The target is the divalent-cation tolerance protein CutA from Actinomycetes.

Target sequence: MPGQRRAASTEPQYLQVQTTTDSRAEAMDLAHAAVAARLAACAQVAGPIASTYWWEDGIERAEEWLIMLKLPADRYNDLAEFLTERHSYDEPEIIATPIVAGAPSYLSWMEDETRPE

Starting nanobody, numbered sequentially along the chain: QVQLQESGGGLVQPGGSLTLSCAASGYVFNYKIMGWFRQAPGKENEGVAAIIRNGYRTTYADSVKGRFTISRDNAKDTVYLRMNSLKPEDTAIYYCASIRKYHSPSPAEIYWGQGTQVTVSS

The two are predicted to dock like this:
């Protein structure tokens, strides 16, 4: 008999995590730090973006920078803690979306680059 | 209630050094960002330096890079600004500030100290 069934197909093995900040310099620093710590295989900074949100009794707008990080799912908790500690916001946006497919060599590279040393 | 108390200002010769201190008490010790701002006579308020709570990042105005150093002692709830190679254009009232950003996105909340005068003249 084969050993064990894999987890259900709805459990992702790879994630894209995103976070935002109101500073391009902070976004660049967080991206660099996450990759240097082997918590993401790469981190991409995009911006500026326009963020629209309710604050008190009004709708406000802010200029922000988006950081997108690629990593195996089993590194998420460490990455989220790492980002939270270093982020300028008390409760930053740190959310994950599943990577449902990717080139096998690219996904393998993501695993190789996020191994703890 | 938030209280920020600056000290260390004074009169100094060009090329001299001063270290400013900012003791924080109460609510402000929960904020991640502490910084220094300054206002020269007839000029707008200018950010000088900022530090994230654990020291992971520091930022400086271009006019002070290489001369000023911000540091933080979380055990004493105190932020420092070491100012070297002082110039007459550094003359200003220096304000400690505590900056809180709640959720991304959100507006920043800033609490100001009383200010301490730094005068650089011969």
């Amino acid at each position: 008999m084969p050993g064990q069934r894999r987890a259900a197909s709805t459990e992702p093995q790879y994630l894209q995590v995103q976070t935002t900040t109101d500073s391009r310099a902070e976004a660049m620093d967080l991206a660099h730090a996450a990759v240097a710590a082997r918590l993401a295989a790469c981190a991409q900074v995009a911006g500026p973006i326009a963020s629209t949100y309710w604050w008190e009794d009004g709708i406000e707008r802010a200029e922000e920078w988006l950081i997108m990080l690629k990593l195996p799912a089993d590194r998420y908790n460490d990455l989220a803690e790492f980002l939270t500690e270093r982020h300028s916001y008390d409760e930053p946006e740190i959310i994950a979306t599943p990577i449902v497919a990717g080139a096998p060599s690219y996904l393998s590279w993501m695993e190789d680059e996020t191994r703890p040393e | 209630q938030v209280q920020l108390q600056e000290s260390g200002g004074g009169l100094v010769q060009p090329g001299g050094s001063l270290t400013l201190s900012c003791a924080a008490s109460g609510y402000v010790f929960n904020y991640k960002i502490m910084g220094w701002f300054r206002q020269a006579p007839g000029k707008e308020n200018e950010g000088v330096a900022a530090i994230i709570r654990n020291g992971y990042r520091t930022t400086y105005a271009d006019s002070v890079k290489g001369r000023f150093t911000i540091s933080r002692d979380n055990a004493k709830d105190t932020v420092y600004l070491r100012m070297n190679s002082l110039k007459p254009e550094d003359t200003a009232i220096y304000y400690c500030a505590s900056i809180r950003k709640y959720h991304s996105p959100s507006p920043a909340e800033i609490y100001w100290g009383q200010g301490t005068q730094v005068t650089v003249s011969s």

All structures and binding changes below are computational predictions, not experimental observations.

## Mutant 1: R57A+P105I

R57A+P105I is predicted to destabilize the complex severely. In the parent, the starting nanobody, CDR2 residue R57 lies against target E26, and CDR3 residue P105 against target S51 and Y53. The mutant cannot be placed reliably on the target, and neither swap can be blamed individually.

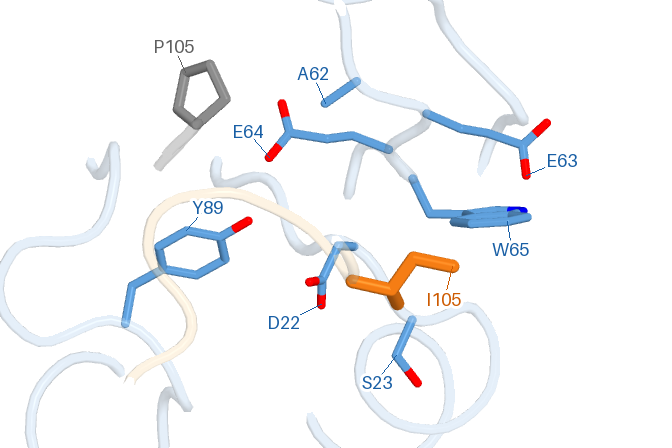
P105I, overlaid on the parent's pose near target D22, A62, E64 and Y89, with old side chains gray, new ones orange and target residues blue. Only one of the repeated predictions is pictured each time, with dashes for its possible hydrogen bonds; only those that persist from model to model count as bonds in the text.

## Mutant 2: K101R

K101R is predicted to impair binding. CDR3 residue K101 forms a salt bridge with target D22, rests against S88 and Y89, and shares a backbone hydrogen bond with D90. Arginine keeps the charge but leaves the binding mode uncertain, so its broader tip may fit poorly.

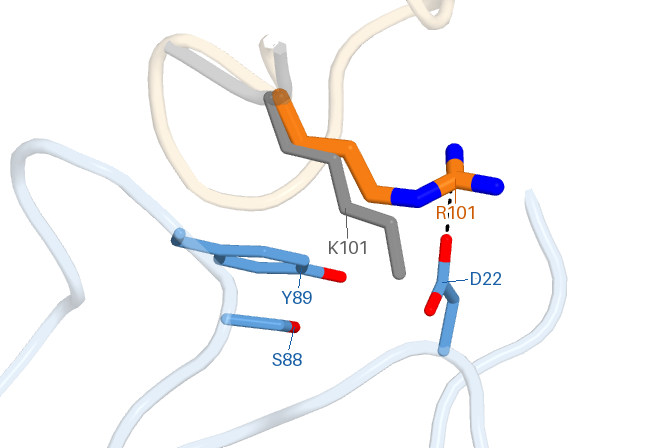
K101R beside target D22, S88 and Y89.

## Mutant 3: S104Y+A108Y

The modelled interface improves with the CDR3 pair S104Y+A108Y. S104 touches target Y89 and hydrogen-bonds to T20 and the E93 backbone; Y104 instead lies against target Y53 and hydrogen-bonds to E93. Neighboring P105 gains target D22 and A62 while leaving S51. Position 108 makes no persistent contact before or after, which points toward Y104 without isolating its effect. This mutant becomes the parent.

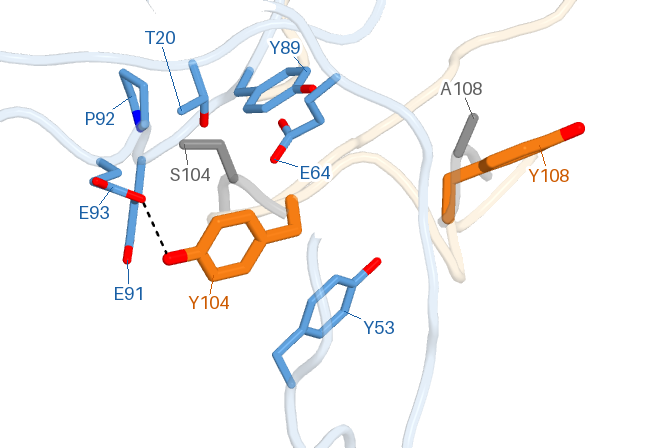
S104Y+A108Y, with target T20, Y53, Y89 and E93.

## Mutant 4: Y102W

Y102W is predicted to destabilize the complex. CDR3 residue Y102 touches target W55 and shares a backbone hydrogen bond with E91. Tryptophan keeps both and adds contact with D90 and E91, while binder S106 loses a hydrogen bond to target E60. The contacts do not clearly explain the decline.

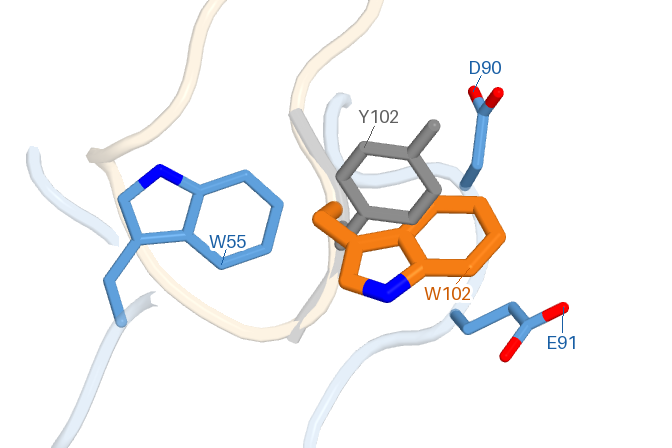
Y102W near target W55, D90 and E91.

## Mutant 5: P105E

With P105E, the modelled interface deteriorates sharply. The binder's proline nestles among target D22, A62, E64 and Y89, whereas glutamate retains only D22. Losing the compact ring and placing a negative charge near two carboxylates probably both contribute.

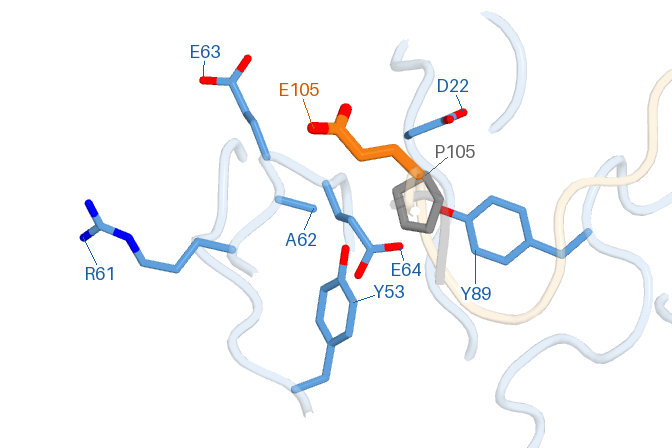
P105E among target D22, A62, E64 and Y89.

## Mutant 6: N30R

N30R leaves predicted binding essentially unchanged and is not kept. Both asparagine and arginine at this CDR1 position only graze target D90, so the added charge apparently finds no close partner.

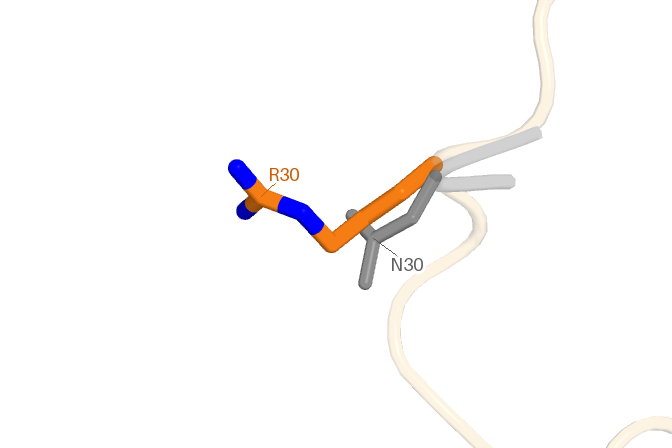
N30R, with no target residue near enough to be drawn.

## Mutant 7: Y102F

The modelled interface is about as good with Y102F, and the parent is retained. The binder keeps its backbone hydrogen bond to target E91, while the ring trades contact with W55 for E91. The tyrosine hydroxyl seems dispensable.

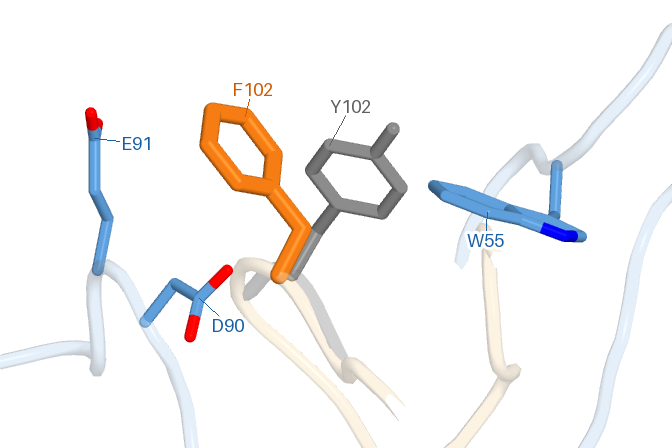
Y102F beside target W55, D90 and E91.

## Mutant 8: P107G

P107G is predicted to impair binding. CDR3 residue P107 sits against target W55 and E60, whereas glycine only brushes W55. The swap removes a ring that covers an aromatic surface and probably also loosens the loop.

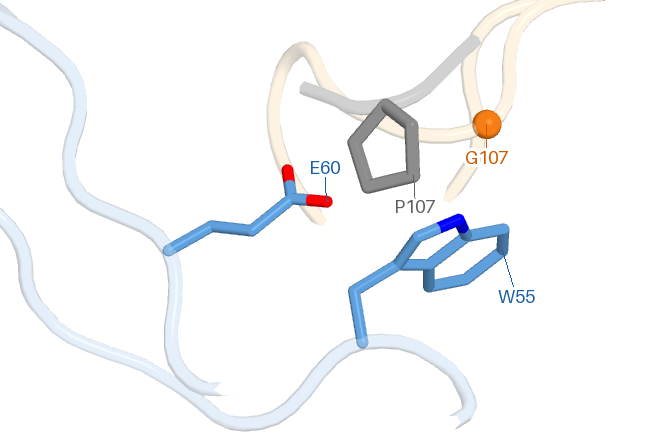
P107G next to target W55 and E60.

## Mutant 9: K32R+R100E

K32R+R100E is predicted to destabilize the complex greatly, and no dependable pose emerges. In the parent, CDR1 residue K32 hydrogen-bonds to the backbone of target T84, H87 and Y89 at the end of a helix, and CDR3 residue R100 forms a salt bridge with target D90. Arginine may not fit the lysine's site, and glutamate would be expected to repel D90, but the effects cannot be separated.

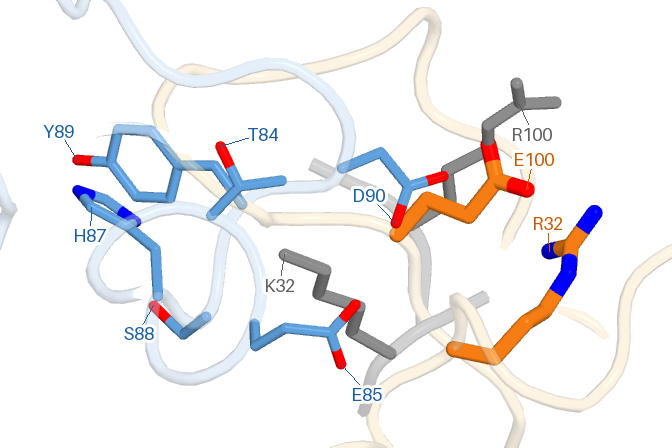
K32R+R100E, overlaid on the parent's pose near target T84, H87, Y89 and D90.

## Mutant 10: Y102R

Y102R is predicted to stabilize the complex. Like tyrosine, the binder's arginine touches target W55 and keeps the backbone hydrogen bond to E91, but it adds a salt bridge to E91. That pairing, unavailable to the aromatic residues tried here, probably explains the gain, despite binder S106 losing its bond to target E60. The swap is carried forward.

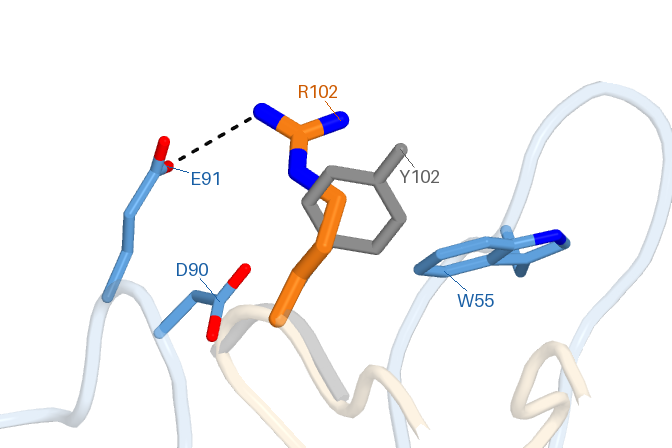
Y102R with target W55, D90 and E91.

## Mutant 11: I52T

The modelled interface deteriorates markedly with I52T. CDR2 residue I52 presses against target S88, which the smaller, polar threonine scarcely reaches. Binder K32 also loses its hydrogen bond to the target H87 backbone, and binder S106 its bonds to target Y53, suggesting that isoleucine helps seat the wider interface.

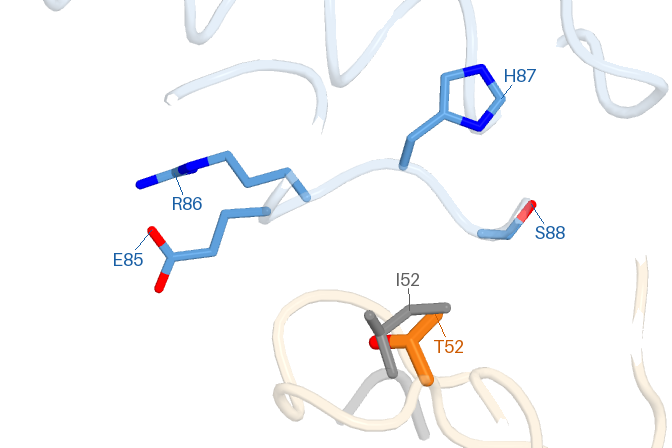
I52T near target R86, H87 and S88.

## Mutant 12: Y56F

Y56F is predicted to improve binding. In CDR2, tyrosine contacts only target R86, whereas phenylalanine also reaches D29, L30 and A33 on a target helix. Without the hydroxyl, the ring presumably settles more easily into this partly nonpolar site. Binder N54 and R57 gain contacts with target R86 and D29, respectively. This mutant is the new parent.

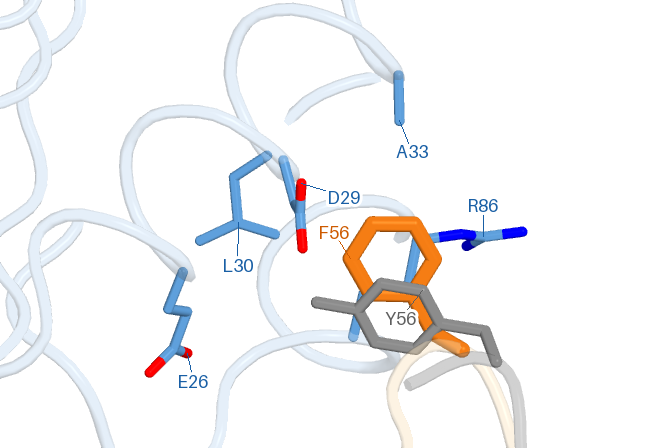
Y56F among target D29, L30, A33 and R86.

## Mutant 13: F56V

F56V is predicted to impair binding severely. The binder's phenylalanine bridges target D29, L30, A33 and R86, but valine holds no lasting contact. Although hydrophobic, it is probably too short to span the site.

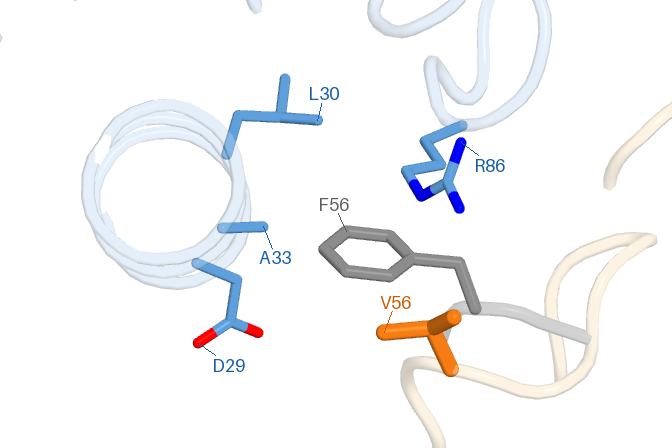
F56V with target D29, L30, A33 and R86.

## Mutant 14: R57S

With R57S, the modelled interface deteriorates. Binder R57 lies along target E26 and D29 and forms a salt bridge with D29. Serine keeps none of this, and binder F56 loses target A33. A long, positive side chain appears to suit this acidic helix face.

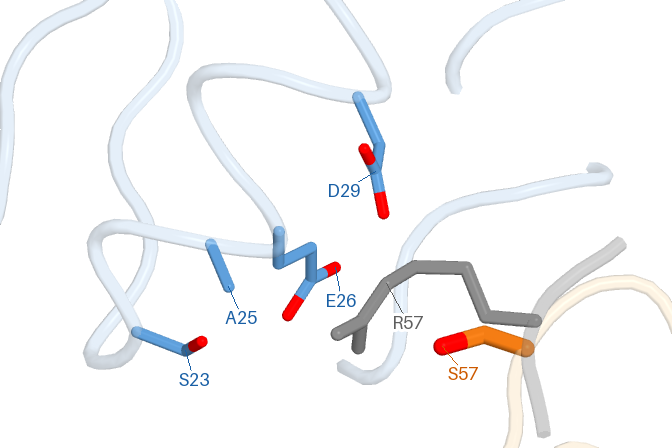
R57S near target E26 and D29.

## Mutant 15: Y104G

Y104G is predicted to destabilize the complex. The binder gives up its ring contact with target Y53 and hydrogen bond to E93, and glycine only skims E64 and Y89. New contacts from binder P105 and S106 apparently do not compensate, supporting a role for the tyrosine itself.

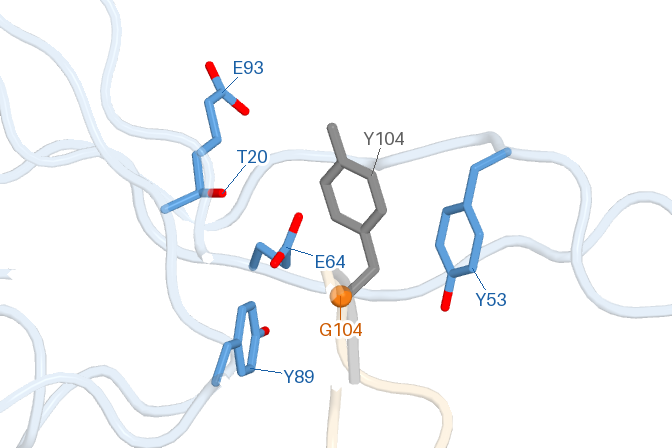
Y104G amid target Y53, E64, Y89 and E93.

## Mutant 16: F56L

F56L is predicted to impair binding. The binder's leucine keeps target R86 but loses D29, L30 and A33, and binder K32 and I52 lose target S88. Leucine does less harm than valine, plausibly because it reaches farther, but it does not replace the flat ring.

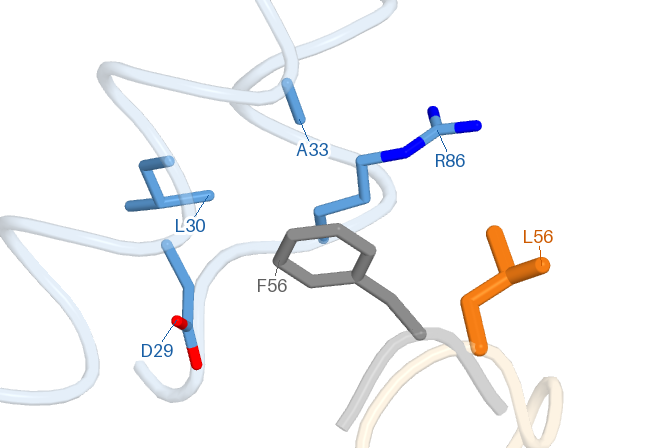
F56L beside target D29, L30, A33 and R86.

## Mutant 17: S106W

The modelled interface deteriorates greatly with S106W. CDR3 residue S106 hydrogen-bonds to target Y53 through both backbone and side chain. Tryptophan loses these bonds and makes only glancing contact with target W55. Contacts also change in CDR1 and CDR2, suggesting that its bulk shifts the binder.

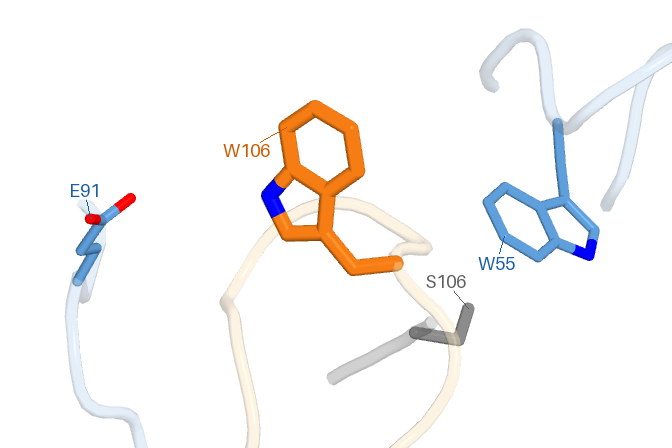
S106W near target W55 and E91, with the parent overlaid on the mutant's pose.

## Mutant 18: F56E

F56E is predicted to destabilize the complex strongly. The binder's glutamate forms a salt bridge with target R86 but abandons D29, L30 and A33. One charge pair seems a poor exchange for the ring's packing, and target D29 may repel the new carboxylate.

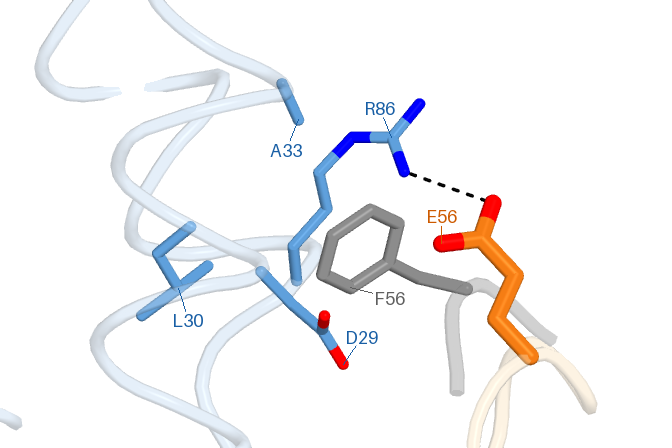
F56E with target D29, L30, A33 and R86.

## Final design

The best design is mutant 12, carrying Y56F+Y102R+S104Y+A108Y. Its interface is modelled with confidence, and it is predicted to bind far better than the starting nanobody.

Final sequence: QVQLQESGGGLVQPGGSLTLSCAASGYVFNYKIMGWFRQAPGKENEGVAAIIRNGFRTTYADSVKGRFTISRDNAKDTVYLRMNSLKPEDTAIYYCASIRKRHYPSPYEIYWGQGTQVTVSS

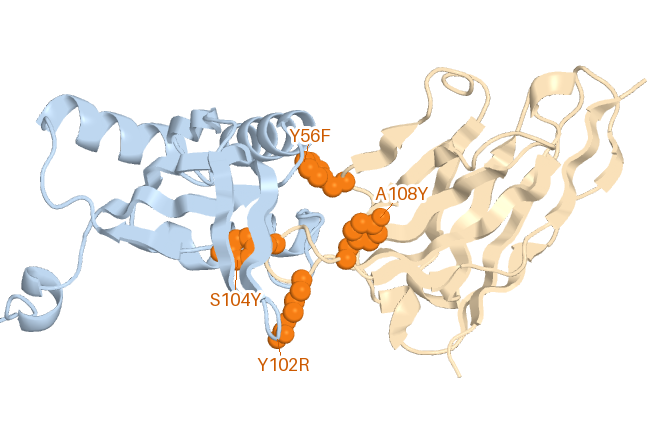
The final complex, with the target pale blue, the binder pale orange and side chains that differ from the start as orange spheres.

The predictions favor positive binder side chains with close acidic partners on the target: R57 with D29, R100 with D90, K101 with D22 and R102 with E91. Lysine is preferred at 101, and the parent's K32 bonds to the target backbone at T84, H87 and Y89, although K32 and R100 were only changed together. Added charge at the peripheral position 30 brings no predicted benefit.

They also favor closely fitting shapes: phenylalanine at binder position 56 against target L30, A33 and R86, and isoleucine at 52 against target S88. In CDR3, the preferred run is Y104, P105, a small hydrogen-bonding S106 and P107, covering the target strands around Y53, W55 and A62. A contribution from binder Y108 is not established.

Swaps to avoid, by these predictions, are aliphatic or acidic residues at 56, glutamate at 105, tryptophan at 102 or 106, and smaller side chains at 52, 57, 104 or 107.